# A nanobody against a fimbrial protein

The surface this nanobody covers is a patch of loops and neighboring strands, rich in threonine, on a fimbrial protein from Gammaproteobacteria. All structures and binding effects described here come from computation, not experiment.

Target sequence: MSFHGTLVAPPCTISNGKTIDVVFGNNLGVNKIDGNNYKQPVNYTVECEAGYSANSLAITVDTTVPTAFDGSAVNTDKTGLGIRILVEGQPVTFAQRRAVVNPASPPKIEAVPVQDPAVKLEVGAFEATMTLRADYM

Starting nanobody: QVQLQESGGGLVQAGGSLRLSCAASGNFSSIYAFGWYRQAPGKEREFVAGIDRKYSLLADSVKGRFTISRDNAKNTVYLQMNSLKPEDTAVYYCAALFKTVNRMYWGQGTQVTVSS

The two are predicted to dock like this:
Amino acid sequence: MSFHGTLVAPPCTISNGKTIDVVFGNNLGVNKIDGNNYKQPVNYTVECEAGYSANSLAITVDTTVPTAFDGSAVNTDKTGLGIRILVEGQPVTFAQRRAVVNPASPPKIEAVPVQDPAVKLEVGAFEATMTLRADYM
Amino acid sequence: QVQLQESGGGLVQAGGSLRLSCAASGNFSSIYAFGWYRQAPGKEREFVAGIDRKYSLLADSVKGRFTISRDNAKNTVYLQMNSLKPEDTAVYYCAALFKTVNRMYWGQGTQVTVSS
């Protein structure tokens, strides 16, 4: 059996493969975490090779475990606290491709804290992680 | 460097069972969470199950039929799939999130085929 093919780099990358930090600040009121307050932009860029056609480009938001109380939120290391992801103002569906018409003006992504109503949030710092990747339709 | 290796896929008759495993290897401190996704031909990749240190979650389409568990000593996640249906036919992908690395890793996938 012979293998034939050409290995090629992906035609587009997200923020040159670098981590995108989203900062919510240090004075979040627990009683104000309601899925609307403290919304922050997710500032990212899409870098494509010269000559790339945008007709097949998509973006996908991934997580390993969404929160049980909000299917559009990633879990944080603080019990009862999630980060809801919005794409063009709408709650995300994880692992679903979203077309990118213009890589120079990619879909708007925002992050907003949400909380589980059954859990009393404790004060303190938190951290969450998600993955944003280029995908092709 | 981290690698994920899925195993346990194969061909099974409807109503049967399979157990998928995904073992993480390489240089890492700890695994925060594992996830299972699947992708049937011509369809989008979809969430199946996930487990972290505090929570587990199953997609509605598999509740009551699948269970997820992890063995932290072996850095391995399991997906027990019971009462399999032809619509469960897909490539199943393991994903892992490492606490000290700000990125999610994917396995290469294992094929599950459920014949009627």

Numbering is sequential along each chain, without an antibody scheme. Each candidate is made from the best design so far, the parent, and compared with it. Changes are always in the binder.

## The target's Thr63–Ala68 loop and its surroundings

What do G35R and N102D do together? Binder Gly35 grazes target Thr64, while Asn102 rests on target Thr19. The pair is predicted to destabilize the complex severely. No reliable pose emerges, perhaps because arginine needs room that glycine does not.

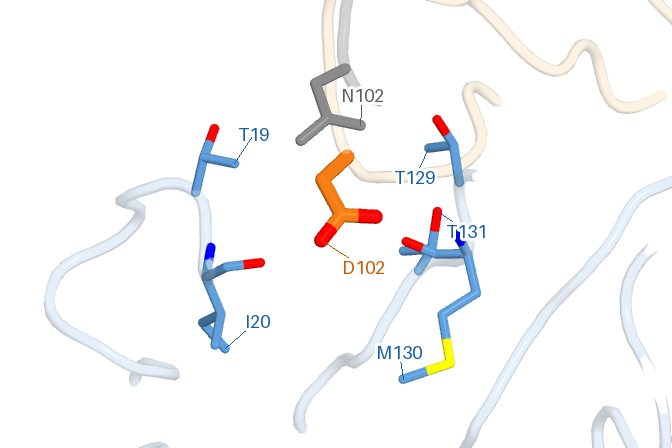
N102D near target Thr19 and Thr129, with the old side chain gray, the new one orange and target residues blue. Each close-up shows one of several predicted models, with close polar atoms joined by dashes; the discussion ignores those that don't recur across predictions.

How do G50Y and I51S fare? In CDR2, Gly50 brushes target Thr64 and Val65, and Ile51 brushes Val65. This candidate is predicted to score far below the parent. Its placement is uncertain; tyrosine may crowd the loop, or serine may weaken the binder's core.

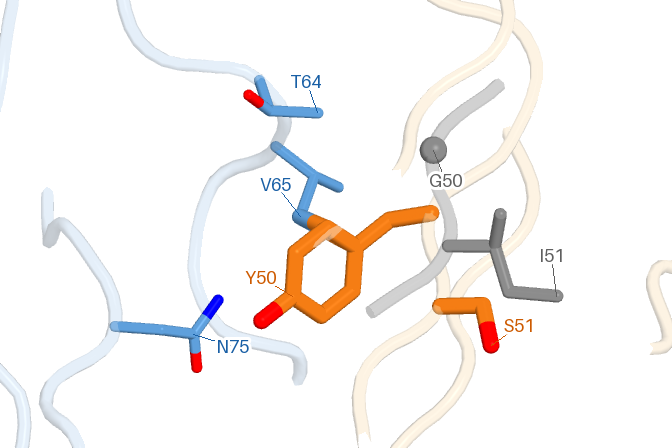
G50Y and I51S beside target Thr64, Val65 and Asn75.

What about K54G with Y55F? Binder Lys54 hydrogen-bonds to target Thr79 and the Asp77 backbone; Tyr55 lies against target Asn75 and bonds to the Gly80 backbone. The combination is predicted to be strongly deleterious, with no dependable pose. Both changes remove polar groups, so lost hydrogen bonds are a plausible cause.

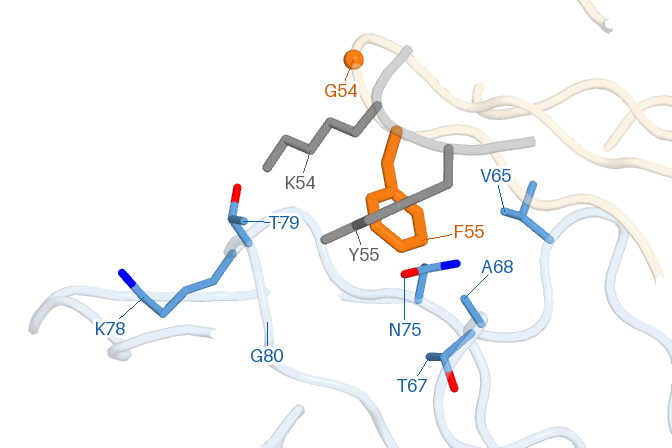
Y55F and K54G near target Asn75, Thr79 and Gly80.

What follows from L57I and L97F? Binder Leu57 sits on target Pro66 and Ala68, and Leu97 on target Thr129. The predicted score falls far below the parent's. The binder finds no convincing position, and either change could be responsible.

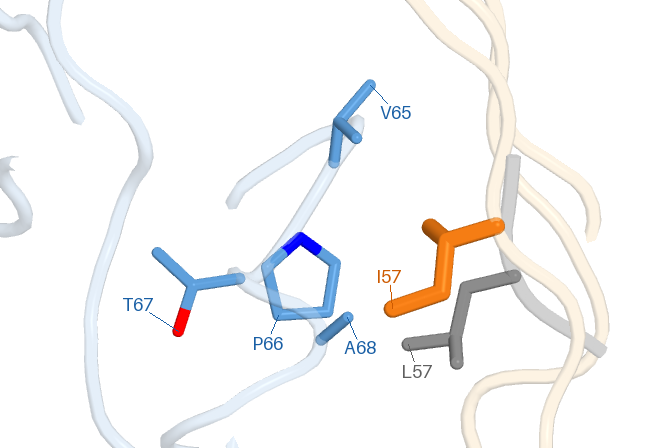
L57I beside target Pro66 and Ala68.

## CDR1 and the neighboring binder loops

How does the complex respond to F34R and A95L? Binder Phe34 skims target Thr64 and Val65, and binder Ala95 skims Thr64. A large destabilization is predicted, without a trustworthy pose. Position 34 usually points into a nanobody's core, where a charge would be costly.

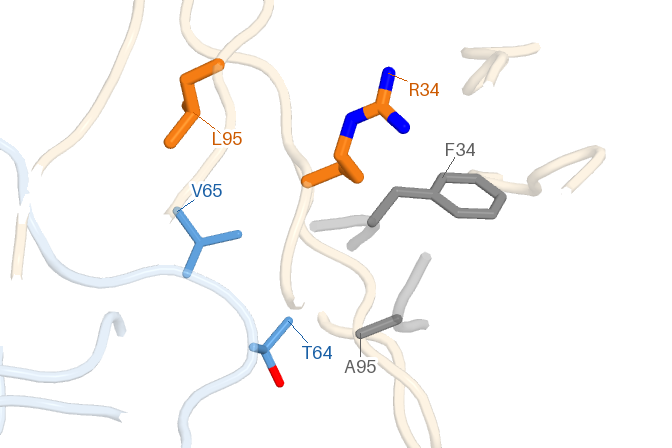
F34R and A95L near target Thr64 and Val65.

And F34L with K54Y and R103D? Besides Phe34, this replaces Lys54, bonded to target Asp77 and Thr79, and Arg103, which grazes target Thr131. The trio is predicted to be highly deleterious. With no settled pose, the costs of a smaller core residue and two lost positive charges cannot be separated.

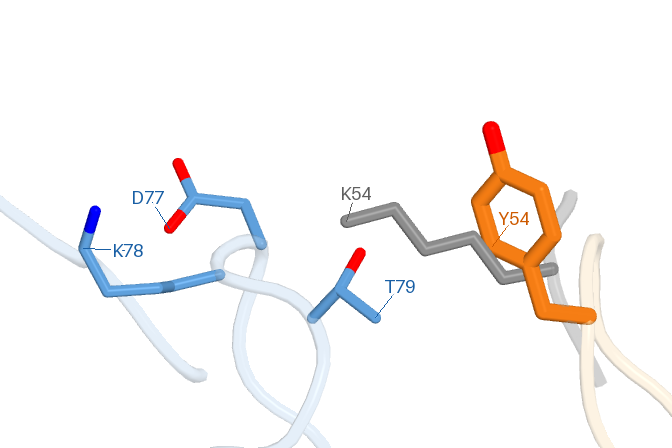
K54Y beside target Asp77, Lys78 and Thr79.

What happens with F34T and L97M? Binder Phe34 lightly contacts the target loop, while Leu97 leans on target Thr129. In the prediction, this candidate scores far below the parent. Docking is unresolved, possibly because threonine underfills the phenylalanine's space.

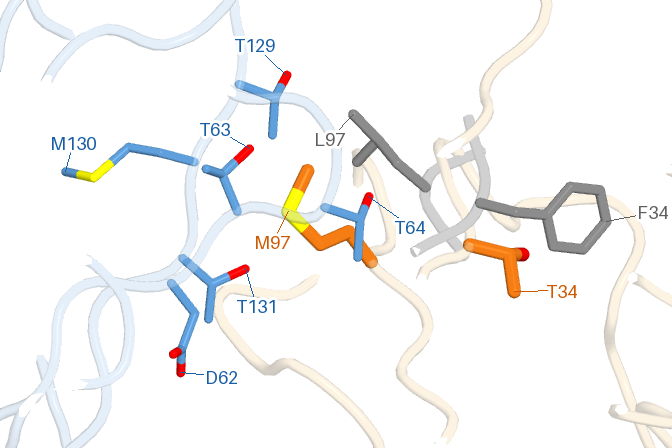
L97M and F34T near target Thr64, Thr129 and Thr131.

Where do F34N and L57I lead? The original side chains lie along the same target loop, Phe34 near Thr64 and Leu57 on Pro66 and Ala68. These changes are predicted to destabilize the complex greatly, again without a credible pose. Phe34 has now been replaced in four poor candidates, suggesting a structural role, though it never changes alone.

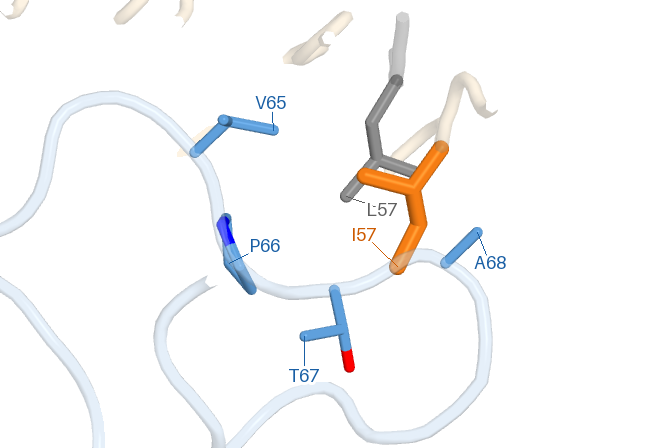
L57I next to target Val65, Pro66 and Ala68.

## The CDR2 and CDR3 sides of the interface

What is the effect of D52M and Y55K? Binder Asp52 brushes target Val65 and Asn75; Tyr55 contacts Asn75 and the Gly80 backbone. The predicted effect is strongly deleterious. No clear pose forms, and losing the tyrosine's ring and hydroxyl may contribute.

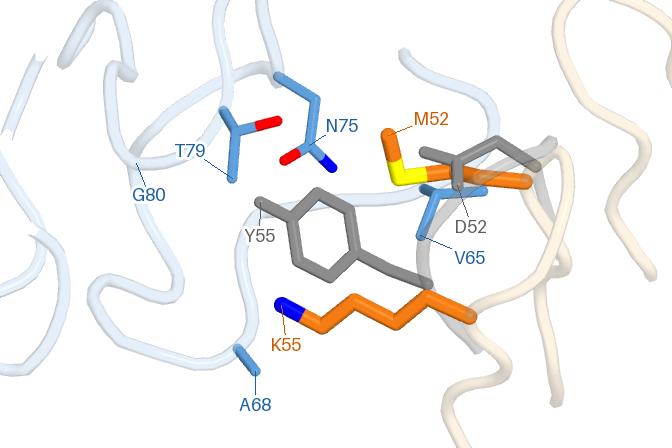
Y55K and D52M near target Val65, Asn75 and Gly80.

How do L97F, N102R and M104I behave together? In CDR3, Leu97 meets target Thr129, Asn102 meets Thr19, and Met104 covers Asp62, Thr63 and Thr64. They are predicted to stabilize the complex greatly, and this candidate becomes the parent. Phe97 and Ile104 keep those contacts, while Arg102 forms a salt bridge with target Asp21. Binder Phe47 and Tyr55 also gain packing on target Val65, and Arg45 on target Ala95. The charge pair or the stiffer isoleucine may help, but neither is isolated.

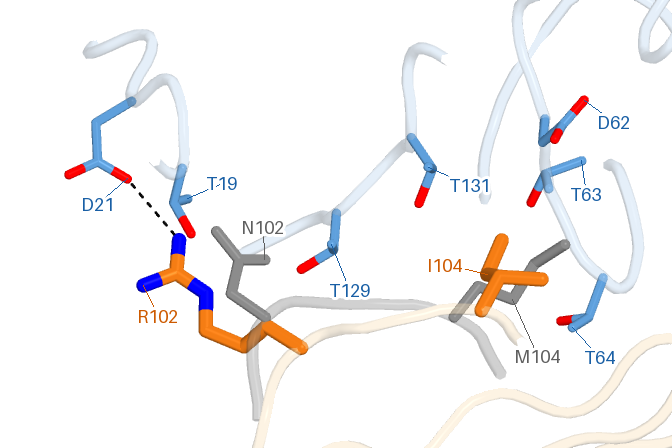
M104I and N102R near target Asp21, Asp62, Thr63 and Thr64.

What comes of F97L and R102H? Binder Phe97 rests on target Thr129, and Arg102 pairs with target Asp21. The candidate is predicted to score above the parent and replaces it. Restored Leu97 still meets Thr129, and His102 only grazes target Glu127 and Thr129, so the salt bridge appears dispensable. Ile104 gains packing on target Met130 and a backbone hydrogen bond to Thr131, suggesting that CDR3 settles closer to that strand.

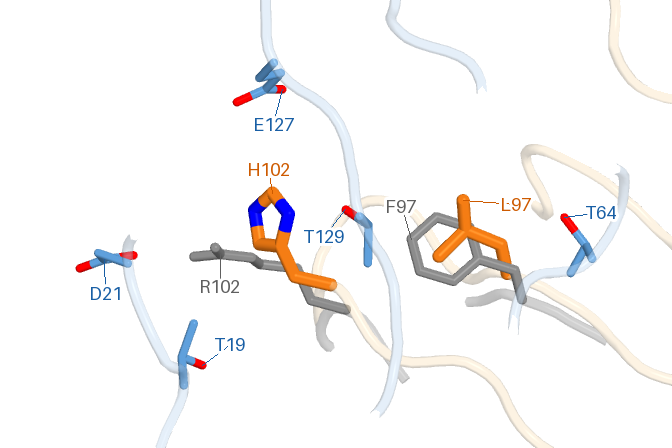
R102H and F97L near target Asp21, Glu127 and Thr129.

## Around target Thr64, Val65 and Pro66

What do G35S and Y55L bring? Binder Gly35 skims target Thr64; Tyr55 now lies against target Val65 and Asn75 and hydrogen-bonds to the Pro66 backbone. The pair is predicted to be severely deleterious, leaving the pose undetermined. Leucine cannot make that bond, and even serine may be too large at 35.

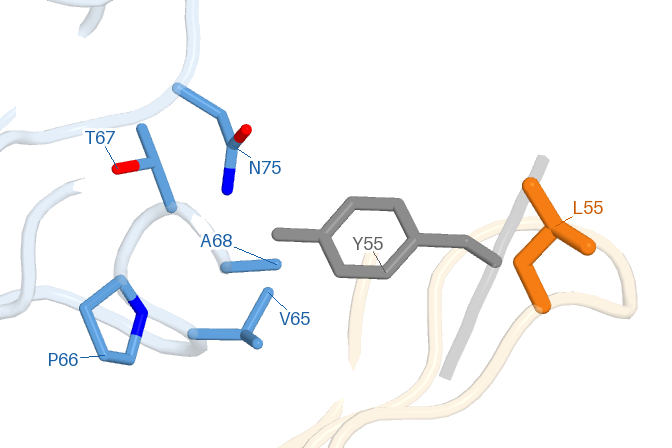
Y55L beside target Val65, Pro66 and Asn75.

How about L57I, H102S and R103L? Binder Leu57 covers target Val65, Pro66 and Ala68, while His102 and Arg103 make glancing contacts around target Thr129. Predictions put this candidate far below the parent, with no reliable placement. L57I recurs in three poor candidates, so isoleucine's earlier branch may fit badly, although other changes always accompany it.

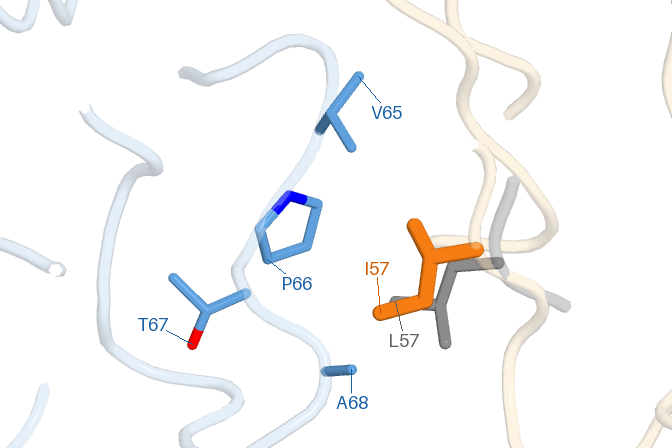
L57I near target Val65, Pro66, Thr67 and Ala68.

What results from A33S and A95P? Binder Ala33 sits against target Thr64, which binder Ala95 only brushes. The changes are predicted to be beneficial and are carried forward. Ser33 hydrogen-bonds to Thr64 and Pro95 presses against it, plausibly satisfying both the polar and nonpolar sides of a threonine. That seems to outweigh the loss of Arg45's packing on target Ala95 and Ile104's recent gains at Met130 and Thr131.

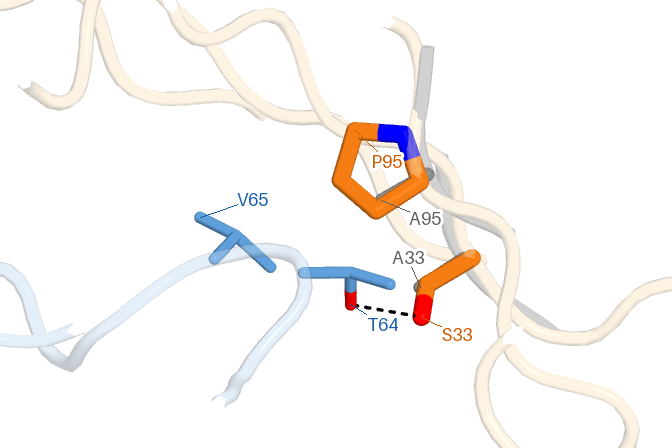
A33S and A95P beside target Thr64 and Val65.

How do S33N and G50K compare? Binder Ser33 bonds to target Thr64, and Gly50 skims Thr64 and Val65. They are predicted to destabilize the complex sharply. No firm pose appears; both side chains grow, probably crowding the loop.

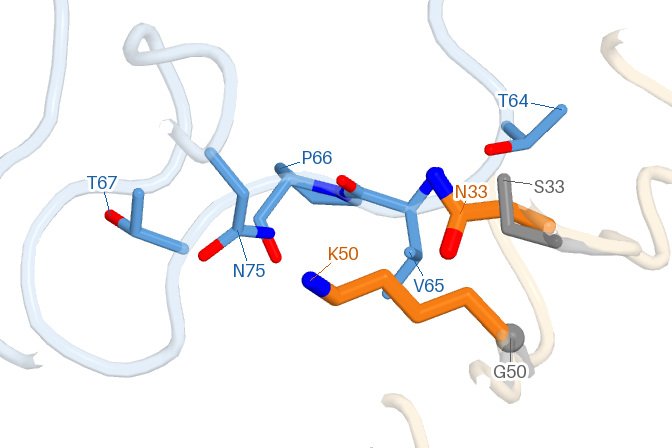
G50K and S33N near target Thr64, Val65 and Pro66.

What happens under G35F, Y55F and L57M? Binder Gly35 grazes target Thr64, Tyr55 hydrogen-bonds to target Asn75 and the Pro66 backbone, and Leu57 covers Val65, Pro66 and Ala68. The predicted score is far below the parent's. The binder adopts a different pose: Phe35 meets target Pro117, Phe55 meets Leu86, Gln90 and Pro91, and Met57 meets Asp70 and Pro91. Added bulk and a missing hydroxyl may disfavor the original site.

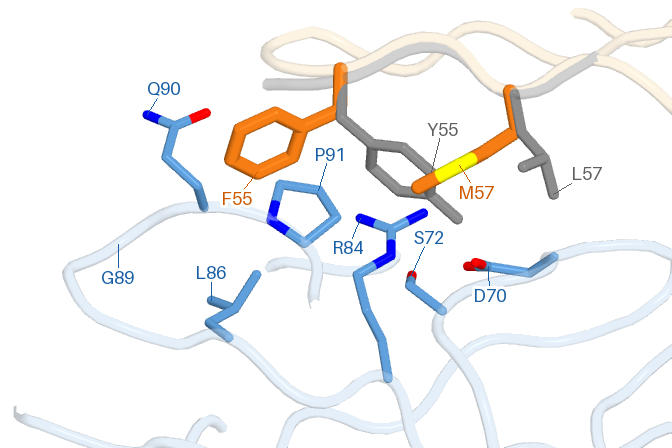
Y55F and L57M, with the two binders overlaid, near target Asp70, Leu86, Gln90 and Pro91.

## What this target wants

The best design carries A33S, A95P, N102H and M104I. It is predicted to score far above the starting nanobody, with a confidently modelled interface.

Final sequence: QVQLQESGGGLVQAGGSLRLSCAASGNFSSIYSFGWYRQAPGKEREFVAGIDRKYSLLADSVKGRFTISRDNAKNTVYLQMNSLKPEDTAVYYCPALFKTVHRIYWGQGTQVTVSS

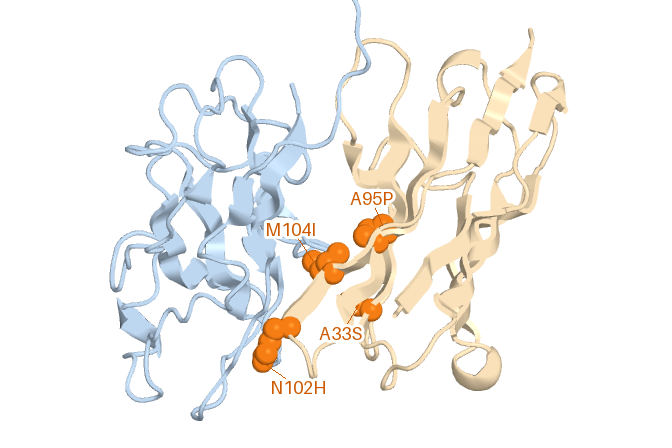
The final complex, with the target pale blue, the binder pale orange and side chains that differ from the start as orange spheres.

The predictions favor a close fit around the target's Thr63–Ala68 loop. At target Thr64, that means a small hydrogen-bonding side chain at binder position 33 and compact nonpolar ones at 95 and 104. Binder Phe47, Tyr55 and Leu57 cover target Val65 and Pro66, with Tyr55 also bonding to Asn75 and the Pro66 backbone. Leu97 supplies hydrophobic contact with target Thr129.

The binder's framework matters too: Tyr37 hydrogen-bonds to the target's Thr63 backbone, Trp106 bonds to Asp62, and Glu44 pairs with Arg97. Binder Arg45 lies near the like-charged target Arg133, a possible repulsion left untested.

The predictions disfavor enlarging binder Gly35 or Gly50 and replacing Phe34, Tyr55 or Leu57. Every candidate combines changes, so these preferences remain inferences about individual positions.